Biochemist: A tryptophan on a loop marks our site on the target, a bacterial MIP18 family-like domain-containing protein.

The target is: MNQDHHEEPHQESHQESHESDSAVEIRPAGLQAEEGTLEDQIVKAIETCHDPEIPVNIYELGLIYQIKIEESSKVDIEMTLTSPACPVAGTLPVEVEQKVSAVGGVDECIVGVVWDPPWTKDRMTEGAKLQLGMF

The starting binder is: GPAREALIARILRLQRNMAAFAEFAWSRARRRARRNGGRLLERDRREFEGSMRVYREEIERDLRELAAM

This is the structural model for those sequences.
């Protein structure tokens, strides 16, 4: 499973995290190294969440910076928004938390919002960029 | 004018978003503290303070722009 992480490493930098933090790397849409795993189900739940201004799910948009799954099936998600003035800034993190918490095998999901590094369009997957006509 | 009205609308949206984030971040900090023996996690305190600072800086910038119109 570790080698079946996302194909790209997360482009995250944080100096004050605990040493043993885990991260789930972003994977291209359509690839499933471990069908039916808890990780797979969590990513699929996140893919049902969309930004209202950019018609791409938030996983392909690159808004998810880290997913950490603890031994007791507690999930911590670190995410961002396209800007502080985003119209769904008060609701999107709650939606993510609710949808991931509803995944079988998840005891609790807690979502945190971070602003560093700031989101840019370069964080979108290649498929999302093609879907939006960004060549 | 329309540009002034749009800026005012953005400031109001930032204020609403800041209030929502304060509630959101506090709710999460309390839940994690309860699982940590009642102690607030440093990560959660930093997230709260960082988000509030981001919103204050955005609002202050927009207020300065409005005053210059």
């Amino acid at each position: 499973m570790n080698q079946d992480h996302h194909e790209e490493p997360h482009q995250e930098s944080h100096q004050e995290s605990h040493e043993s933090d885990s991260a789930v790397e972003i994977r291209p849409a359509g690839l499933q190294a471990e069908e039916g795993t808890l990780e797979d189900q969590i990513v699929k739940a996140i893919e049902t969440c969309h930004d209202p201004e950019i018609p791409v799910n938030i996983y392909e948009l690159g808004l998810i910076y880290q997913i950490k799954i603890e031994e007791s099936s507690k999930v911590d998600i670190e995410m961002t928004l396209t800007s502080p003035a985003c119209p769904v800034a008060g609701t999107l993190p709650v939606e993510v938390e609710q949808k991931v918490s509803a995944v079988g095998g998840v005891d609790e999901c807690i979502v945190g919002v971070v602003w560093d590094p700031p989101w840019t369009k370069d964080r979108m997957t290649e498929g999302a960029k093609l879907q939006l006509g960004m060549f | 004018g329309p540009a002034r009205e749009a800026l005012i609308a953005r400031i109001l949206r930032l204020q609403r978003n800041m209030a929502a984030f304060a509630e959101f971040a506090w709710s999460r900090a309390r839940r994690r503290a309860r699982r940590n023996g009642g102690r607030l996690l440093e990560r959660d305190r930093r997230e709260f303070e960082g988000s509030m600072r981001v919103y204050r800086e955005e609002i202050e910038r927009d207020l300065r722009e409005l005053a210059a119109m």

Structural biologist: Every structure and binding outcome here comes from prediction, with nothing measured.

Biochemist: Does the binder substitution Y55F leave binding better or worse than the start?

Structural biologist: Neither; predicted binding is about equal. On the binder's second helix, phenylalanine keeps tyrosine's packing against target Pro84 and Trp115. The lost hydrogen bond to the Pro84 backbone seems dispensable. The start remains the running best.

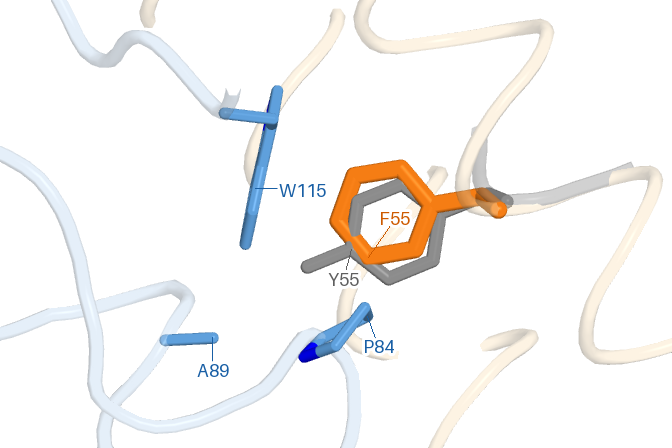
Y55F is shown with the old side chain gray, the new one orange, and target Pro84, Ala89 and Trp115 blue. The close-ups each come from a single predicted structure, whose polar contacts are dashed; the text goes by what most predictions agree on, which may be fewer bonds.

Biochemist: Does N17G leave binding intact?

Structural biologist: No, it impairs predicted binding. Asn17, on the binder's first helix, hydrogen-bonds to the backbone of target Pro84 and Cys86 and rests against Ala89. Glycine has no side chain to hold that loop.

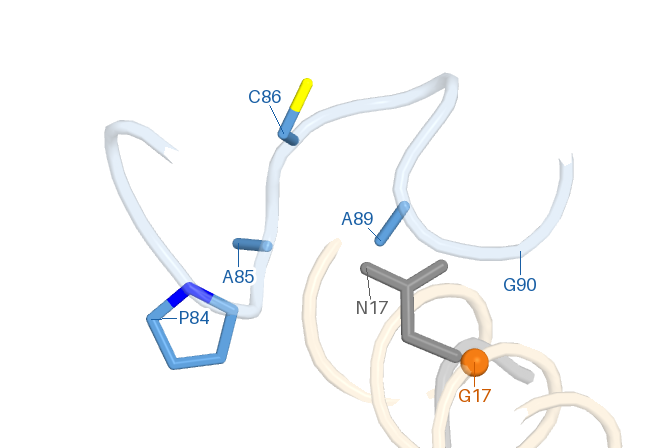
N17G appears beside target Pro84, Cys86 and Ala89.

Biochemist: How would you describe the impact of R46M?

Structural biologist: Negligible, the predictions suggest. Neither side chain at this second-helix position makes lasting contact with the target.

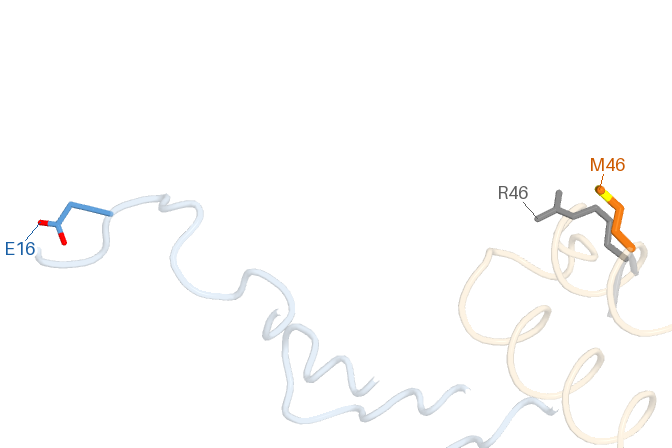
R46M is shown with target Glu16.

Biochemist: Tell me whether Y55I binds better or worse than the running best.

Structural biologist: About equally, as modelled. Isoleucine only grazes target Pro84, giving up the hydrogen bond and the packing against Trp115, so even the ring appears optional.

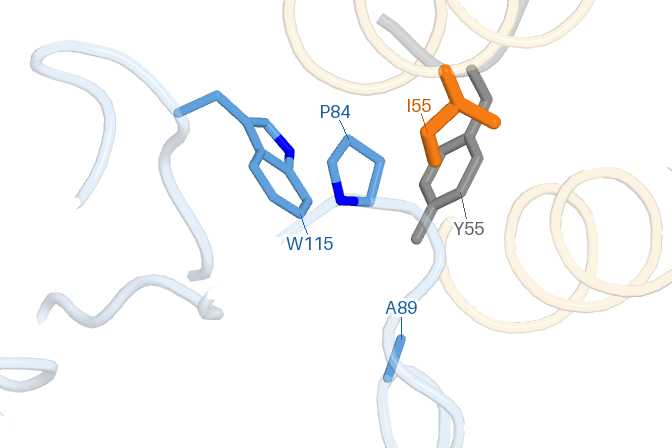
Y55I appears with target Pro84 and Trp115.

Biochemist: Does binding hold up with N17E?

Structural biologist: No, predicted binding falls sharply. Glutamate trades both of asparagine's hydrogen bonds for one to the backbone of target Gly90, and binder Leu14 leaves target Pro84. A longer, charged side chain lacking an amide donor probably suits this loop poorly.

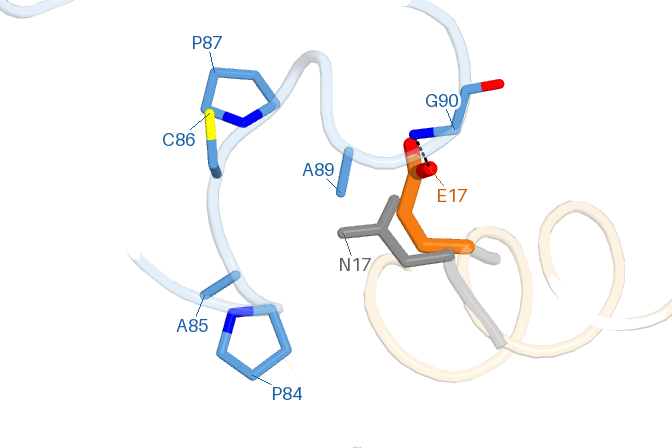
N17E is shown near target Pro84, Cys86 and Gly90.

Biochemist: What is the impact of E47Y?

Structural biologist: Positive, by prediction, and it becomes the running best. On the second helix, glutamate lies against target Gly112 and Val113, bonding to the latter's backbone. Tyrosine instead hydrogen-bonds to target Glu78 and packs against Val114. It may help by covering the strand while removing a negative charge near Glu78.

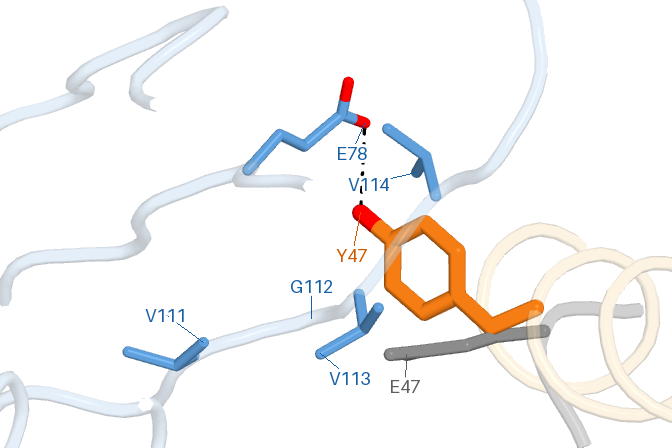
E47Y appears with target Glu78, Val113 and Val114.

Biochemist: Is binding better or worse with S51Q added?

Structural biologist: Worse, as modelled. Glutamine keeps serine's hydrogen bond to target Trp115 and adds one to the Val113 backbone, but the binder shifts. Its Phe21 loses target Val113, and its Phe24 loses Pro93 and Val111. New contacts apparently fail to repay that packing.

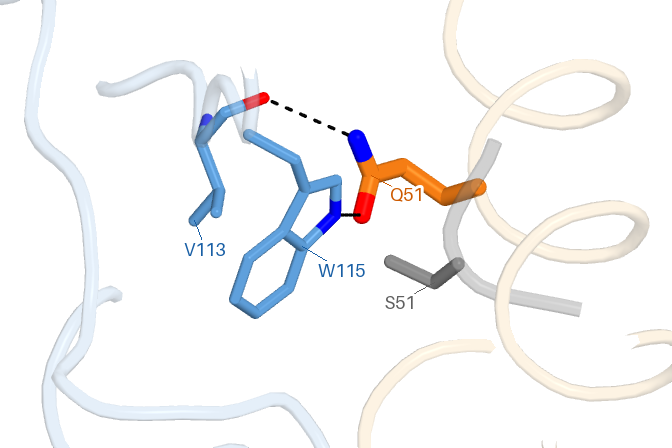
S51Q is shown beside target Val113 and Trp115.

Biochemist: Do W26R and R28A together leave binding intact?

Structural biologist: Yes, predicted binding improves, and both join E47Y in the running best. Binder position 26 has no stable target contact either way. Arg28, also on the first helix, gives up a salt bridge to target Glu97 and packing against Ile110, with alanine merely brushing them. Binder Arg35 gains a bond to the backbone of target Glu108, while binder Arg31 loses its bridge to that residue. These contacts don't clearly explain the gain, and neither substitution can take sole credit.

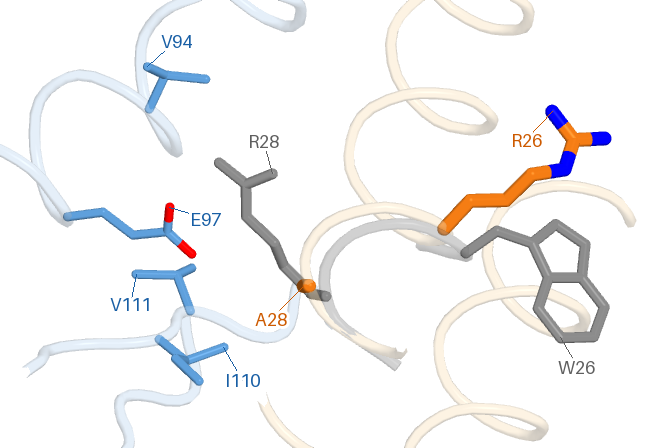
W26R and R28A appear with target Glu97, Ile110 and Val111.

Biochemist: How would you describe the effect of F24M with R35D?

Structural biologist: Negative, by prediction. At 24, methionine keeps target Pro93 and Val94 but exchanges Glu97 and Val111 for Gly90. At 35, aspartate loses arginine's salt bridges to target Asp76 and Glu108. The binder shifts, and either change could be responsible.

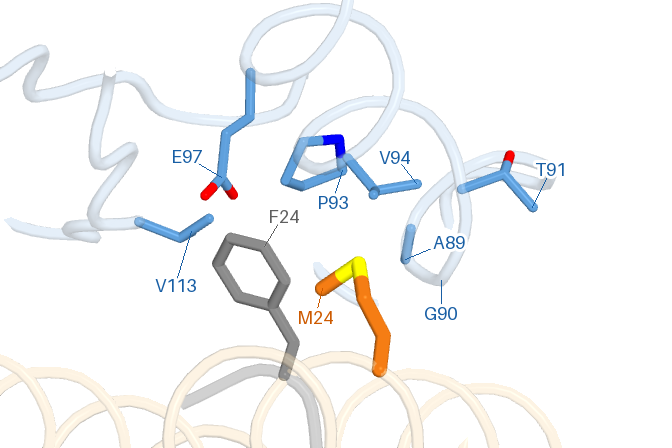
F24M is shown near target Gly90, Pro93 and Val94.

Biochemist: Is F24R better or worse than the running best?

Structural biologist: Far worse in predicted binding. Arginine forms a salt bridge with target Glu97 but loses Val111, and binder Phe21 loses some packing. The largely nonpolar patch around target Pro93, Val94 and Val111 probably prefers a ring to a charge.

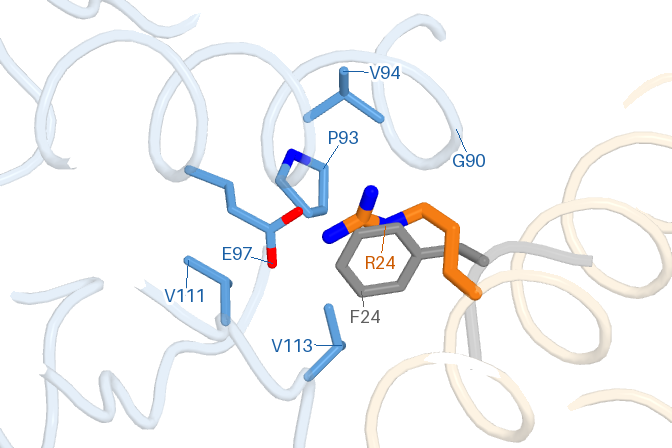
F24R appears with target Pro93, Val94, Glu97 and Val111.

Biochemist: Is binding preserved with R32E and R35Q?

Structural biologist: No, it is predicted to suffer greatly. Binder Arg32 and Arg35 both pair with target Asp76 and lie against Ile110. Glutamate at 32 makes no lasting contact, and glutamine at 35 only skims target Glu108. Losing positive charge beside those acids is the likely cost.

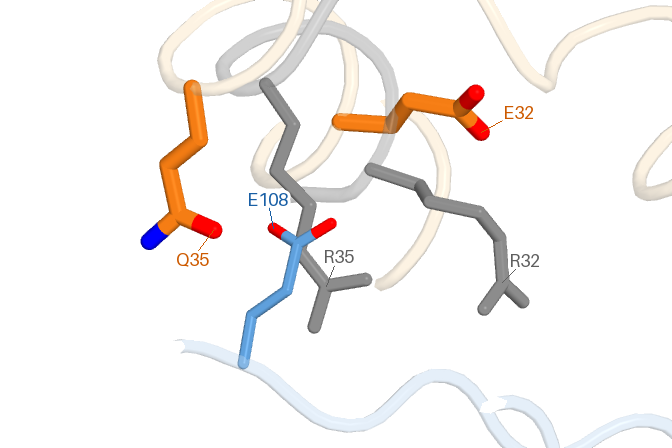
R32E and R35Q are shown with target Glu108, the old binder overlaid on the new pose.

Biochemist: And the impact of R35Q alone?

Structural biologist: Negative in the predictions, though less so. Glutamine hydrogen-bonds to target Glu108 but cannot replace arginine's salt bridges. The comparison suggests that R32E adds its own harm in the previous round.

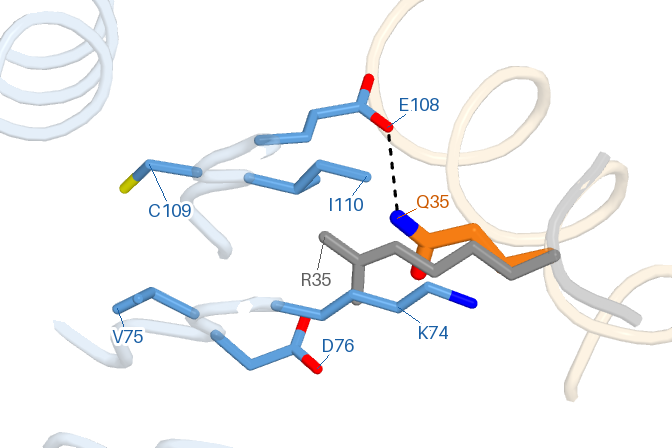
R35Q appears with target Lys74, Asp76 and Glu108.

Biochemist: Tell me whether F21W makes binding better or worse.

Structural biologist: Much worse, as computed. Binder Phe21 nestles among target Leu81, Ala89, Val113 and Trp115. Tryptophan keeps only Val113, and binder Arg35 and Tyr47 also lose contacts. The larger ring probably fits badly enough to disturb the wider interface.

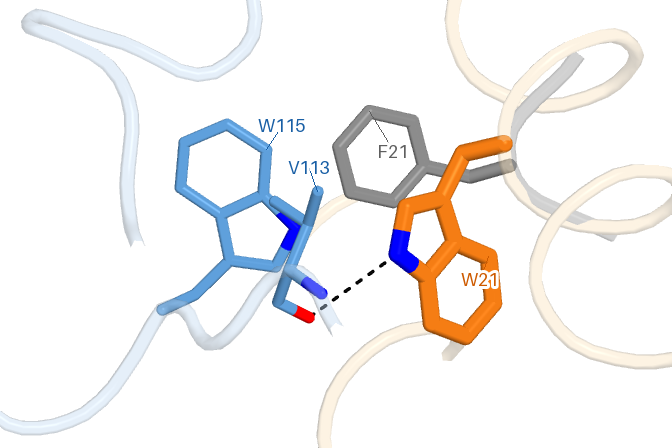
F21W is shown with target Val113 and Trp115, the old binder overlaid on the new pose.

Biochemist: Do N17M and Y47H leave binding intact?

Structural biologist: No, modelled binding weakens. Methionine touches target Ala85 but cannot make asparagine's hydrogen bonds to the loop. Histidine retains target Val114 while losing Glu78 and Gly112. Both losses may contribute.

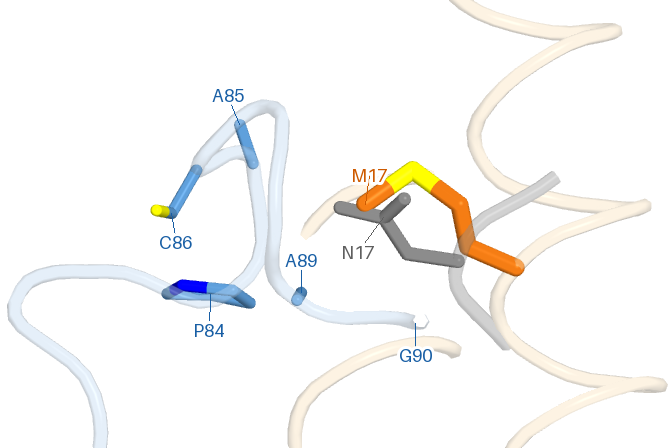
N17M appears beside target Pro84, Ala85 and Cys86.

Biochemist: What effect do F21L and F24P have?

Structural biologist: A negative one, by prediction. Of the rings' target partners, leucine keeps only Val113 and proline only Val94. The binder moves, and its Arg31 and Arg32 lose salt bridges. Smaller side chains probably underfill the surface, and proline may distort the helix.

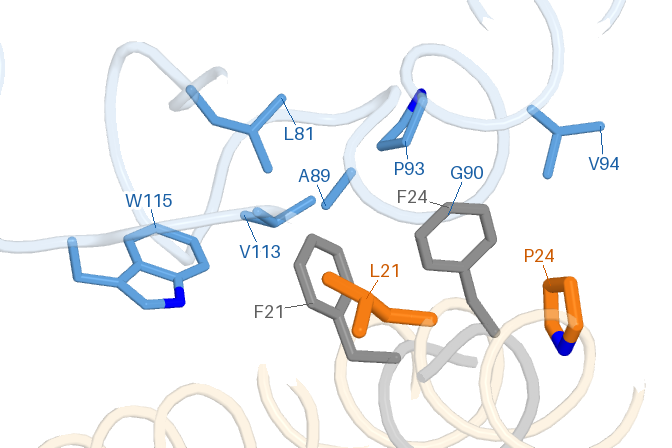
F21L and F24P are shown with target Leu81, Val94, Val113 and Trp115.

Biochemist: Is binding better or worse with N17D and R31E?

Structural biologist: Far worse, as modelled. Aspartate touches target Pro87 in place of asparagine's backbone bonds, glutamate forfeits arginine's salt bridge to target Glu97, and the binder repositions. Either new acid could be poorly matched to its surroundings.

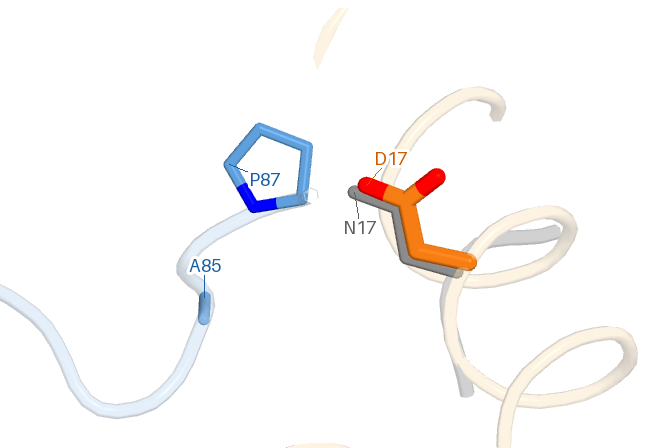
N17D is shown with target Ala85 and Pro87, the old binder overlaid on the new pose.

Biochemist: Does binding withstand R35D with Y47L?

Structural biologist: No, it is predicted to weaken. Aspartate pairs with target Lys74 but sits near the like charge of Glu108, formerly arginine's partner. Leucine keeps target Val114 without tyrosine's bond to Glu78. This round cannot separate their effects.

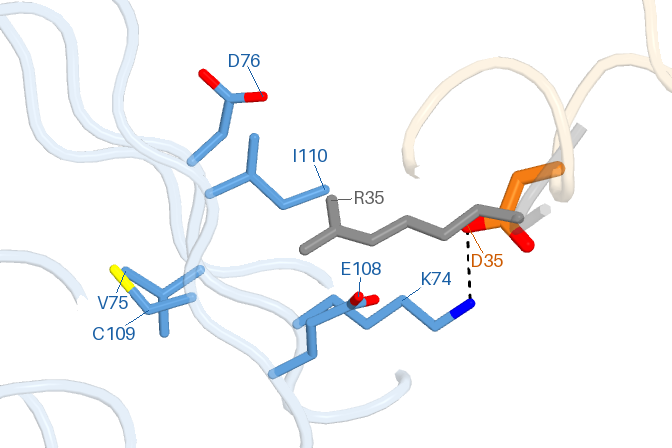
R35D appears with target Lys74, Asp76 and Glu108.

Biochemist: How would you describe the impact of R10M with R35E?

Structural biologist: Strongly negative, by prediction. Binder position 10 touches target Ala85 either way. Glutamate at 35 loses arginine's salt bridges and faces target Glu108, while the binder shifts and its Arg32 switches from target Asp76 to Glu97. Charge repulsion is plausible, though R35E is not isolated.

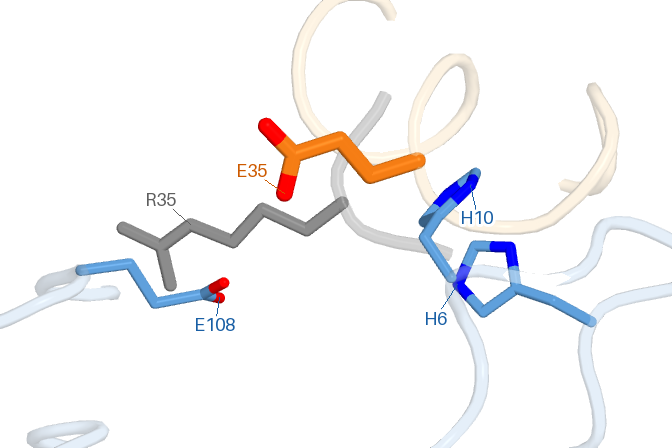
R35E is shown with target His6, His10 and Glu108, the old binder overlaid on the new pose.

Biochemist: Do E23P and G50T leave binding better or worse?

Structural biologist: Neither; computed binding is about level. Binder position 23 has no steady partner before or after, and threonine at 50, like glycine, only grazes target Trp115. Binder Phe21 loses target Leu81, Ala89 and Trp115 without evident cost, so those losses alone cannot explain other outcomes.

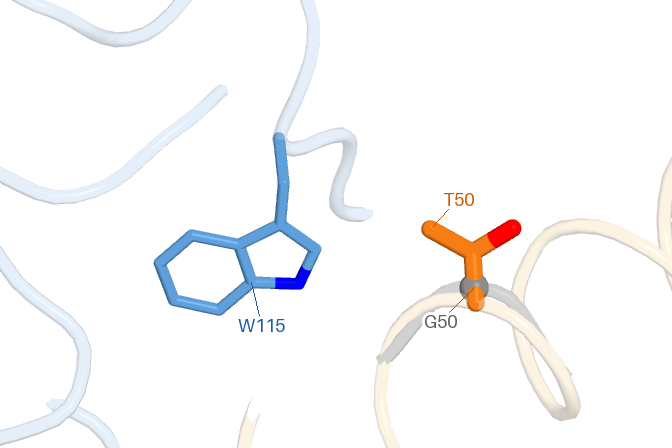
G50T appears beside target Trp115.

Biochemist: Which design is best overall?

Structural biologist: The one carrying W26R, R28A and E47Y, which is predicted to bind far better than the start.

Its sequence is: GPAREALIARILRLQRNMAAFAEFARSAARRRARRNGGRLLERDRRYFEGSMRVYREEIERDLRELAAM

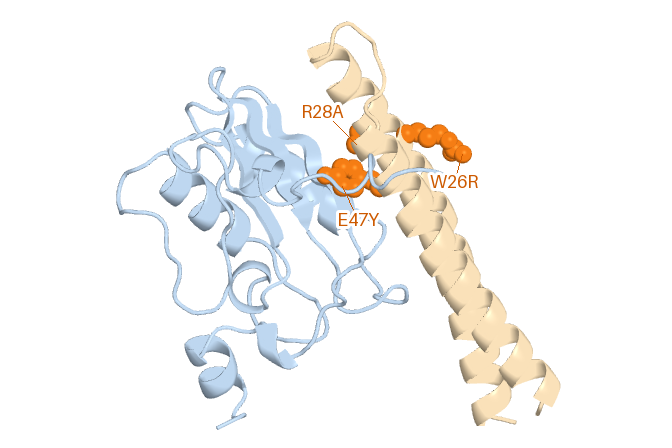
The final complex shows the target pale blue and the binder pale orange, with the W26R, R28A and E47Y side chains as orange spheres.

Biochemist: So what does this target want from a binder?

Structural biologist: On the binder's first helix, the predictions favor Asn17, a short amide that bonds to the backbone of target Pro84 and Cys86. They favor Phe21 and Phe24 on the nonpolar surface, and Arg32 and Arg35 by the acidic patch of target Asp76 and Glu108. Binder Arg31 opposite target Glu97 may help too.

On the second helix, they favor Tyr47 against target Glu78 and Val114, and a small serine at 51 beside target Trp115. Binder positions 46 and 55 tolerate the changes tried, while Arg26 and Ala28 are supported only as a pair.

They argue against acids at binder positions 17, 32 and 35, glycine at 17, tryptophan at 21, arginine at 24, and glutamine at 35 or 51. A new hydrogen bond or salt bridge is not expected to help if it disrupts the fit around it.